# A nanobody against a bacterial DUF3310 protein

A tryptophan in a loop marks one edge of the binding site on this bacterial DUF3310 domain-containing protein. Beside it runs a mostly helical surface of small polar and aliphatic side chains. The binder is a nanobody (VHH), numbered sequentially along its chain. All structures and outcomes here are computational predictions, and no effect on binding has been measured experimentally.

Target sequence: MTDMVNAPDHYRGHASGVECIEIAEHMPFTIGSAFKYVYRRNDKWNTLEDLRKSAWYLRRHIASGLDDVWTGGWNAVHASSQLLKVITHEPAGDVRIFYSSILANDPRAALAAIEREIARVEAIAS

Starting nanobody: QVQLQESGGGLVQAGGSLRLSCAASGNISGIYMMGWYRQAPGKEREFVAAINSDGQTYYADSVKGRFTISRDNAKNTVYLQMNSLKPEDTAVYYCASILRGYWGQGTQVTVSS

Predicted complex (target, then binder):
């Protein structure tokens, strides 16, 4: 029995209940993509692939010479409050560090966190 | 061009209290959210608490109920009241202008058992 008949259950997203778009739409495309892949990494069968895609987008962002992970001066107060809900409902670990690094406008710390999470997931799969 | 200066760290016995302060100066327009992160030896810097411009507060599970973040907008200062301190709270505490990516130099908090 599958969920195809019932459509994707948006209530089964992150434990915080926050919709990805509420946060990602206030980010540059590269950061929003990186965030999306982490946020939805368990919605599909390819968690490790999604983490690698997130890292790729973060590396591309950093290589562009742009440090900011938020677009514009702040109509994103709501989005940052939503990200705080995500952080406080995320178990301790490198994914929480990723979210809290994004919140702090620190894309390099966010990338390092994703790289550690990839290593952790790879170790489990071996 | 934002300077954040922490103060109030130190050595305290387990069960004790400390109050950290973070004064913001410089081009502080557009600073809507302030917070505290901490870094214990050999660990990554982790989120502790945040307060937004509306006064809404957020806490990591490990400190909820023991720590209180507050803000004095007239002084451009954010406070972290730390009660019931435990040895695992030992860390360098950093003040952050969350959305702007500015950090203080850090203040050491050491909780002896």

At the start, binder M33, F47, A50 and Y58 surround target L84, and binder N52 hydrogen-bonds to target S81. In CDR3, I98 rests on target L103, and L99 on target W70 and S80. Each step mutates the reference, meaning the best design so far. Mutated residues always belong to the binder.

## CDR1 and CDR2 around target L84

Step 1 is M33→I in CDR1. From what the model says, it likely enhances binding. Isoleucine lies against target S80 and L84 just as methionine does, while binder Y58 loses its contact with target S81. The contacts alone do not explain the gain, though a stiffer, branched side chain may cover this patch at less cost in flexibility. The variant becomes the reference.

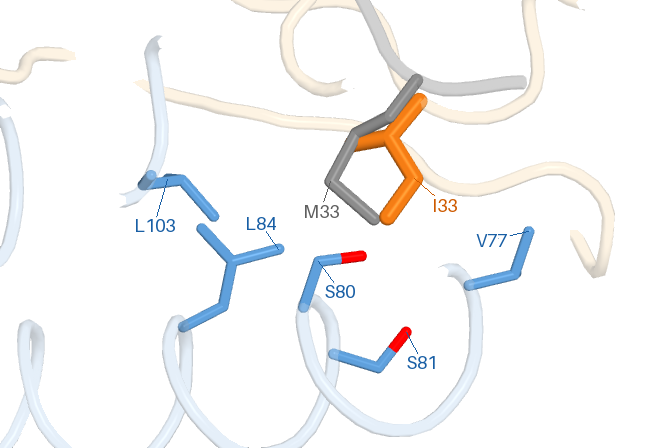
M33→I near target S80 and L84, with the old side chain in gray, the new one in orange and target residues in blue. In every panel, a dashed line is a polar contact in that particular model; the discussion ignores those that don't recur across predictions.

Step 2 combines N52→H and Y58→N in CDR2, and the predicted effect on binding is strongly unfavorable. In the reference, N52 hydrogen-bonds to target S81 and the Y58 ring covers target L84. The variant cannot be placed reliably on the target. Disturbing both a polar anchor and a hydrophobic contact is a plausible cause, but their shares are unknown.

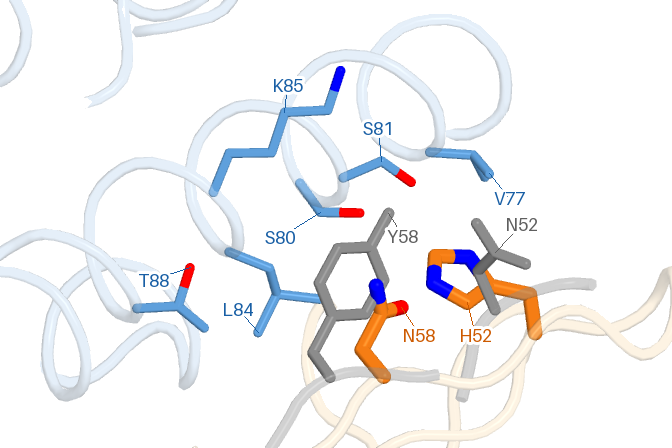
N52→H and Y58→N beside target S81, L84 and K85.

Step 3 brings Y58→S in CDR2 with I98→P and G101→V in CDR3. Once they are in the sequence, affinity is expected to be much lower, and no dependable binding pose emerges. Serine is too small to replace the ring on target L84. Proline constrains the backbone where I98 meets target L103, and valine adds bulk where glycine skims target A104 and N105. Any of these could contribute.

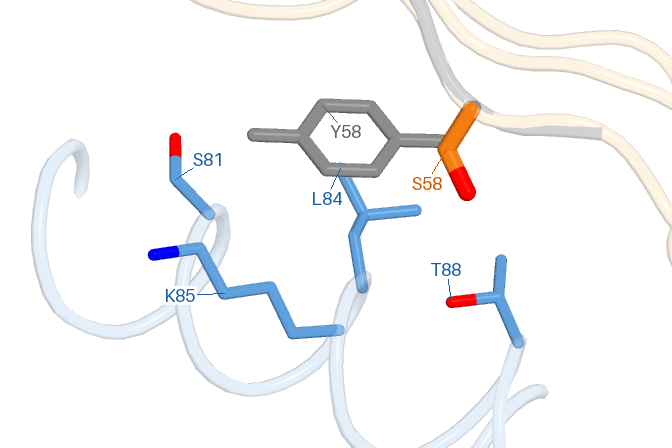
Y58→S near target S81 and L84, with the variant laid onto the earlier design's pose.

## CDR1 and CDR3 along the target V77 helix

Step 4 pairs Y32→P in CDR1 with R100→E in CDR3. By the model's account, they likely diminish binding sharply. Proline still touches target V77, as tyrosine does, but glutamate loses arginine's faint contact with target N105. The nanobody shifts, and its framework E44 stops packing against target R116. Either a constrained CDR1 or the charge reversal could drive the movement.

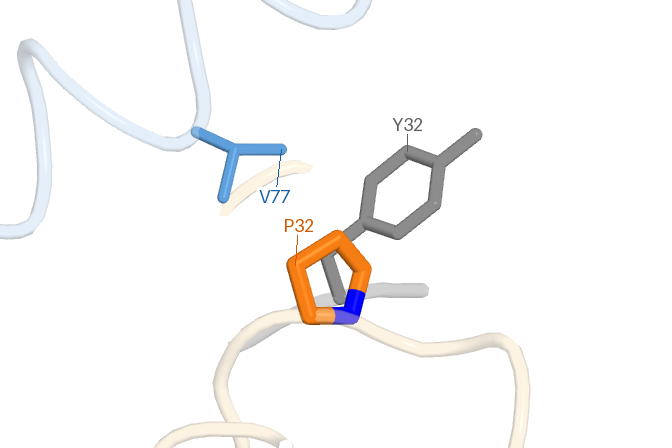
Y32→P next to target V77.

Step 5 makes I33→L and L99→A, with a computed effect on binding that is severely unfavorable. In the reference, I33 covers target S80 and L84, while L99 spans target W70, A76, V77 and S80. The variant's placement is uncertain. Moving the branch point at 33 while shortening 99 may loosen both sides of the grip around target S80.

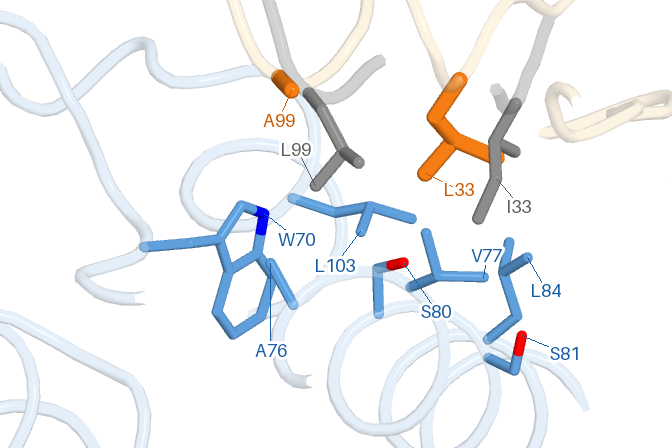
I33→L and L99→A near target W70, S80 and L84.

Step 6 introduces I33→V, A50→V and Y58→A, and with these in place the predicted affinity is far lower. All three original side chains touch target L84, and the variant has no trustworthy pose. Two side chains shrink while the one at 50 grows, which probably spoils the fit around that leucine. No single mutation can be blamed.

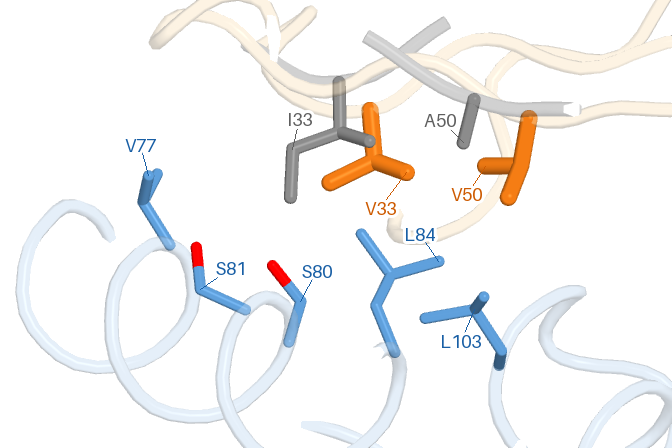
I33→V and A50→V near target S80, S81 and L84.

Step 7 is L99→A alone, which the model suggests diminishes binding. Alanine keeps the contact with target W70 but no longer reaches target A76, V77 or S80, so leucine's length appears useful for bridging loop and helix. The loss is milder than in step 5, implying that I33→L adds to the damage there.

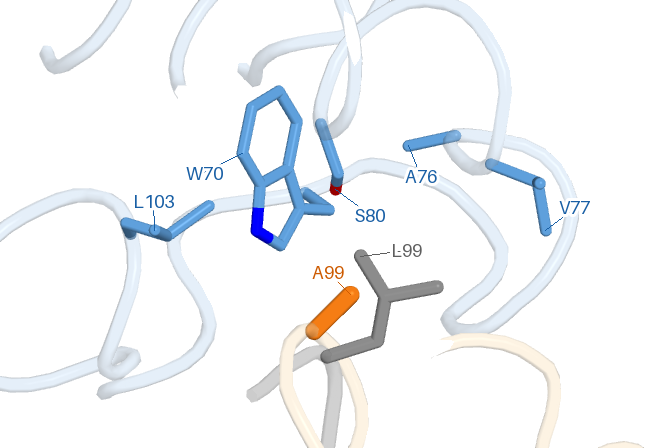
L99→A among target W70, A76, V77 and S80.

## The CDR1 and CDR2 rim

Step 8 is Y59→V in CDR2, and its modeled effect on binding is strongly unfavorable. Tyrosine and valine both only graze target T88, so the contacts do not account for the drop. The ring may instead support the nanobody's own structure next to Y58.

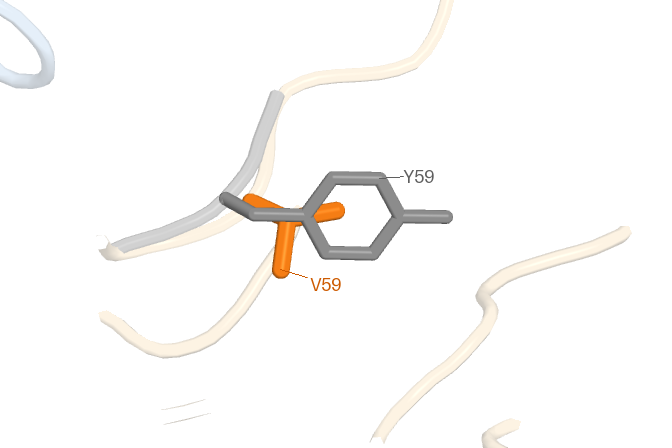
Y59→V, with no target residue close enough to be drawn.

Step 9 joins Y32→D and N52→P. With both in the sequence, affinity is predicted to be lower. Aspartate gives up tyrosine's contact with target V77, a nonpolar partner poorly suited to a charge. Proline gains a contact with target L84 but cannot supply asparagine's hydrogen bond to target S81. The new packing apparently does not repay the combined losses.

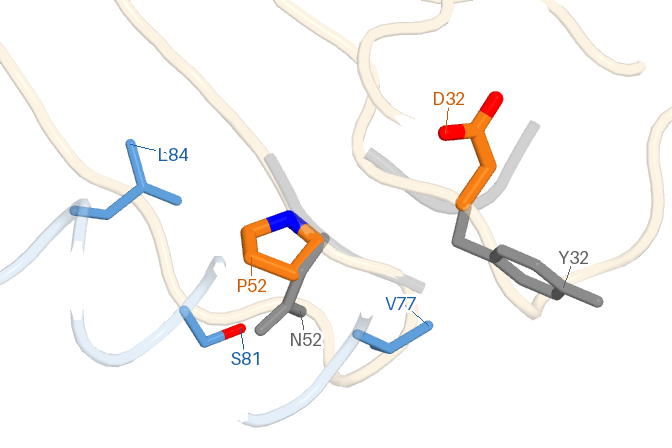
Y32→D and N52→P near target V77, S81 and L84.

Step 10 makes Y32→T and Y59→H. According to the model, binding likely weakens a great deal. Threonine has no stable hold on target V77, histidine loses the marginal contact with target T88, and the nanobody adopts a different pose. The result fits a structural role for Y59, as in step 8, although the mutation at 32 may matter too.

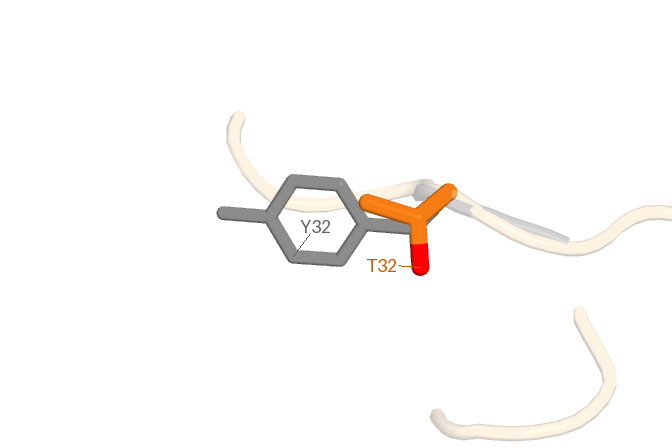
Y32→T, with the old binder laid onto the new pose and no target residue close enough to be drawn.

## CDR3 and its neighbors, from target W70 to N105

Step 11 combines I33→F, R100→K and G101→A, and the predicted effect on binding is heavily unfavorable. Phenylalanine adds target S81 to the S80 and L84 contacts, alanine settles against target N105, and binder Y32 reaches target W74. Lysine loses only arginine's light touch on target N105. These mostly added contacts do not explain the decline, though extra bulk at 33 or 101 could strain the fit.

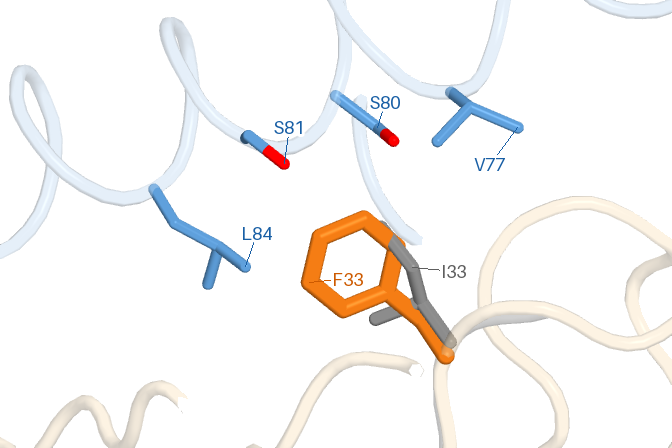
I33→F against target S80, S81 and L84.

Step 12 is L99→G, after which affinity is expected to be lower. Leucine's packing across target W70, A76, V77 and S80 dwindles to a brush with A76 and S80. Binder Y32 gains target W74 and binder I33 gains target S81, while binder E44 loses its packing on target R116. As with alanine, the vacated space seems to cost more than the adjustments recover.

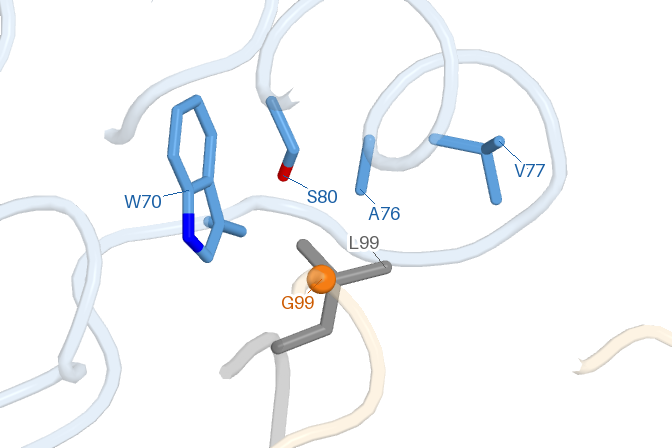
L99→G near target W70, A76, V77 and S80.

Step 13 pairs L99→M with G101→N. From what the model says, the pair likely diminishes binding. Methionine retains target A76, V77 and S80 but misses W70. Asparagine, replacing a glycine that hardly meets the target, packs on target N105 and hydrogen-bonds to its backbone. The lost tryptophan contact or the loss of glycine's flexibility may outweigh that bond, and the two cannot be separated here.

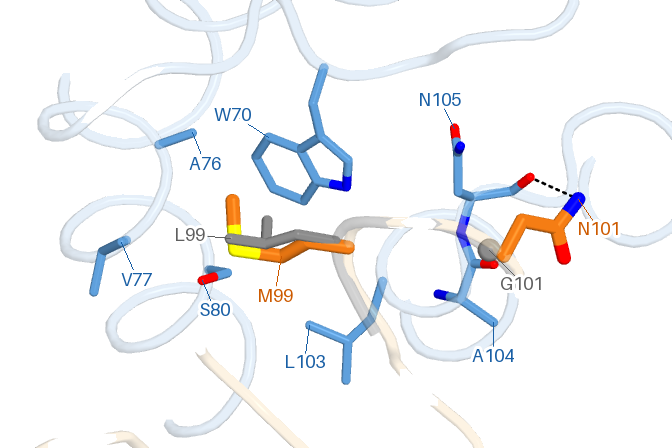
L99→M and G101→N, with target W70, S80 and N105 among the residues drawn.

Step 14 brings G30→R in CDR1 together with I98→L and L99→G. The computed effect on binding is about null. Position 30 makes no lasting target contact before or after, and L98 keeps the contact with target L103. Glycine at 99 trades side-chain packing for backbone hydrogen bonds with target V69 and L103. Binder Y32, Y58 and R100 also gain contacts with target G73, S81 and D68, respectively. Since L99→G alone fares worse, its companions appear to compensate, perhaps by reseating the loop. The reference remains the design from step 1.

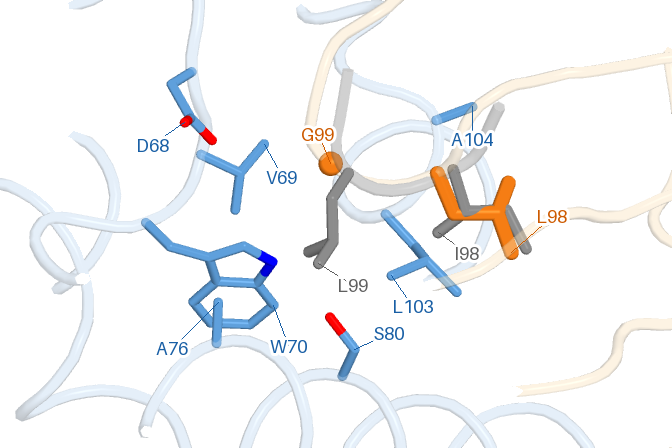
I98→L and L99→G near target V69, W70 and L103.

Step 15 makes D54→S in CDR2 and I98→L. Once they are in the sequence, predicted affinity is higher. Neither residue at 54 engages the target steadily. Leucine at 98 extends isoleucine's contact with target L103 to include A104, and the backbone of binder L99 now hydrogen-bonds to target N105 and to the backbone of target L103. Binder I33, meanwhile, comes away from target L84. Leucine branches farther from the main chain than isoleucine and may let CDR3 sit closer, although removing the charge at 54 could also help. Both mutations enter the reference.

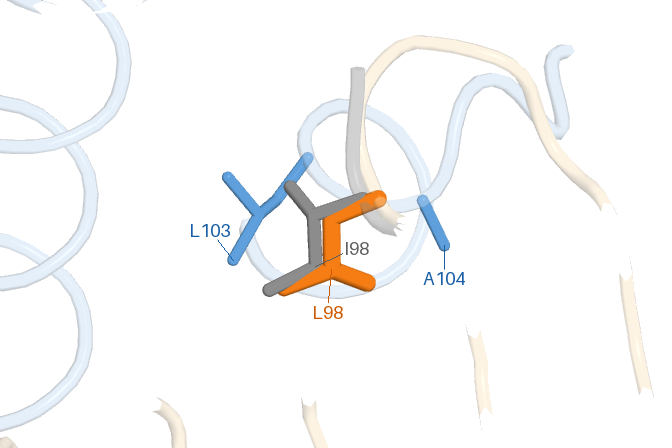
I98→L beside target L103 and A104.

Step 16 combines Y32→N, I33→V and L99→M, which the model indicates likely enhance binding. Asparagine keeps the contact with target V77. Position 33 stays at the margin, with isoleucine grazing target V77 and S80 and valine grazing S80 and L84. Methionine preserves the packing on target W70, A76 and S80 and the backbone bond with target L103, though the bond to target N105 goes. The contacts offer no clear reason for the gain. Unlike in step 13, methionine here reaches target W70, so its fit seems to depend on its neighbors. All three mutations are carried forward.

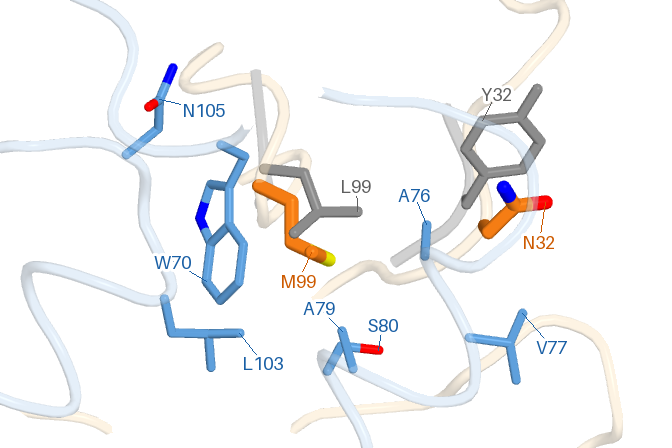
Y32→N and L99→M near target W70, V77 and S80.

## The whole interface

The best design is the one from step 16, carrying Y32→N, M33→V, D54→S, I98→L and L99→M. It has a confidently modeled interface and is predicted to bind far better than the starting nanobody.

Final nanobody: QVQLQESGGGLVQAGGSLRLSCAASGNISGINVMGWYRQAPGKEREFVAAINSSGQTYYADSVKGRFTISRDNAKNTVYLQMNSLKPEDTAVYYCASLMRGYWGQGTQVTVSS

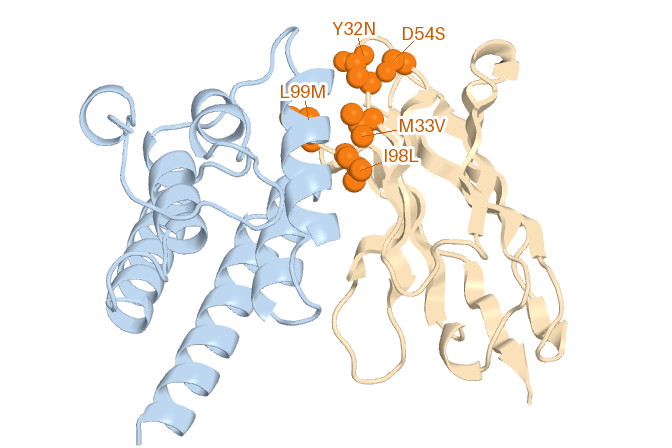
The final complex, with the target in pale blue, the binder in pale orange and the side chains that differ from the start as orange spheres.

## What this target wants

The predictions favor hydrophobic cover for target L84, supplied by binder F47, a small A50 and an aromatic Y58, with binder N52 and Y58 hydrogen-bonding to target S81. In CDR3, they favor leucine at 98 against target L103 and A104. Position 99 suits a long nonpolar side chain, leucine or methionine, that spans target W70, A76 and S80 while its backbone pairs with target L103. In CDR1, they favor a modest β-branched residue at 33 and contact with target V77 from position 32, which need not be aromatic.

The framework, never mutated here, also carries part of the modeled interface. Binder Y37 hydrogen-bonds to the backbone of target S100 and joins binder W103 on target A104. The acidic binder residues E44 and D61 form salt bridges with target R116 and R96, respectively.

The predictions argue most directly against swapping binder Y59 for valine or shortening position 99 without compensation. More tentatively, since these mutations come only in combinations, they disfavor replacing binder N52, Y58, R100 or G101, enlarging A50, putting leucine or phenylalanine at 33, and introducing proline into the contacting loops.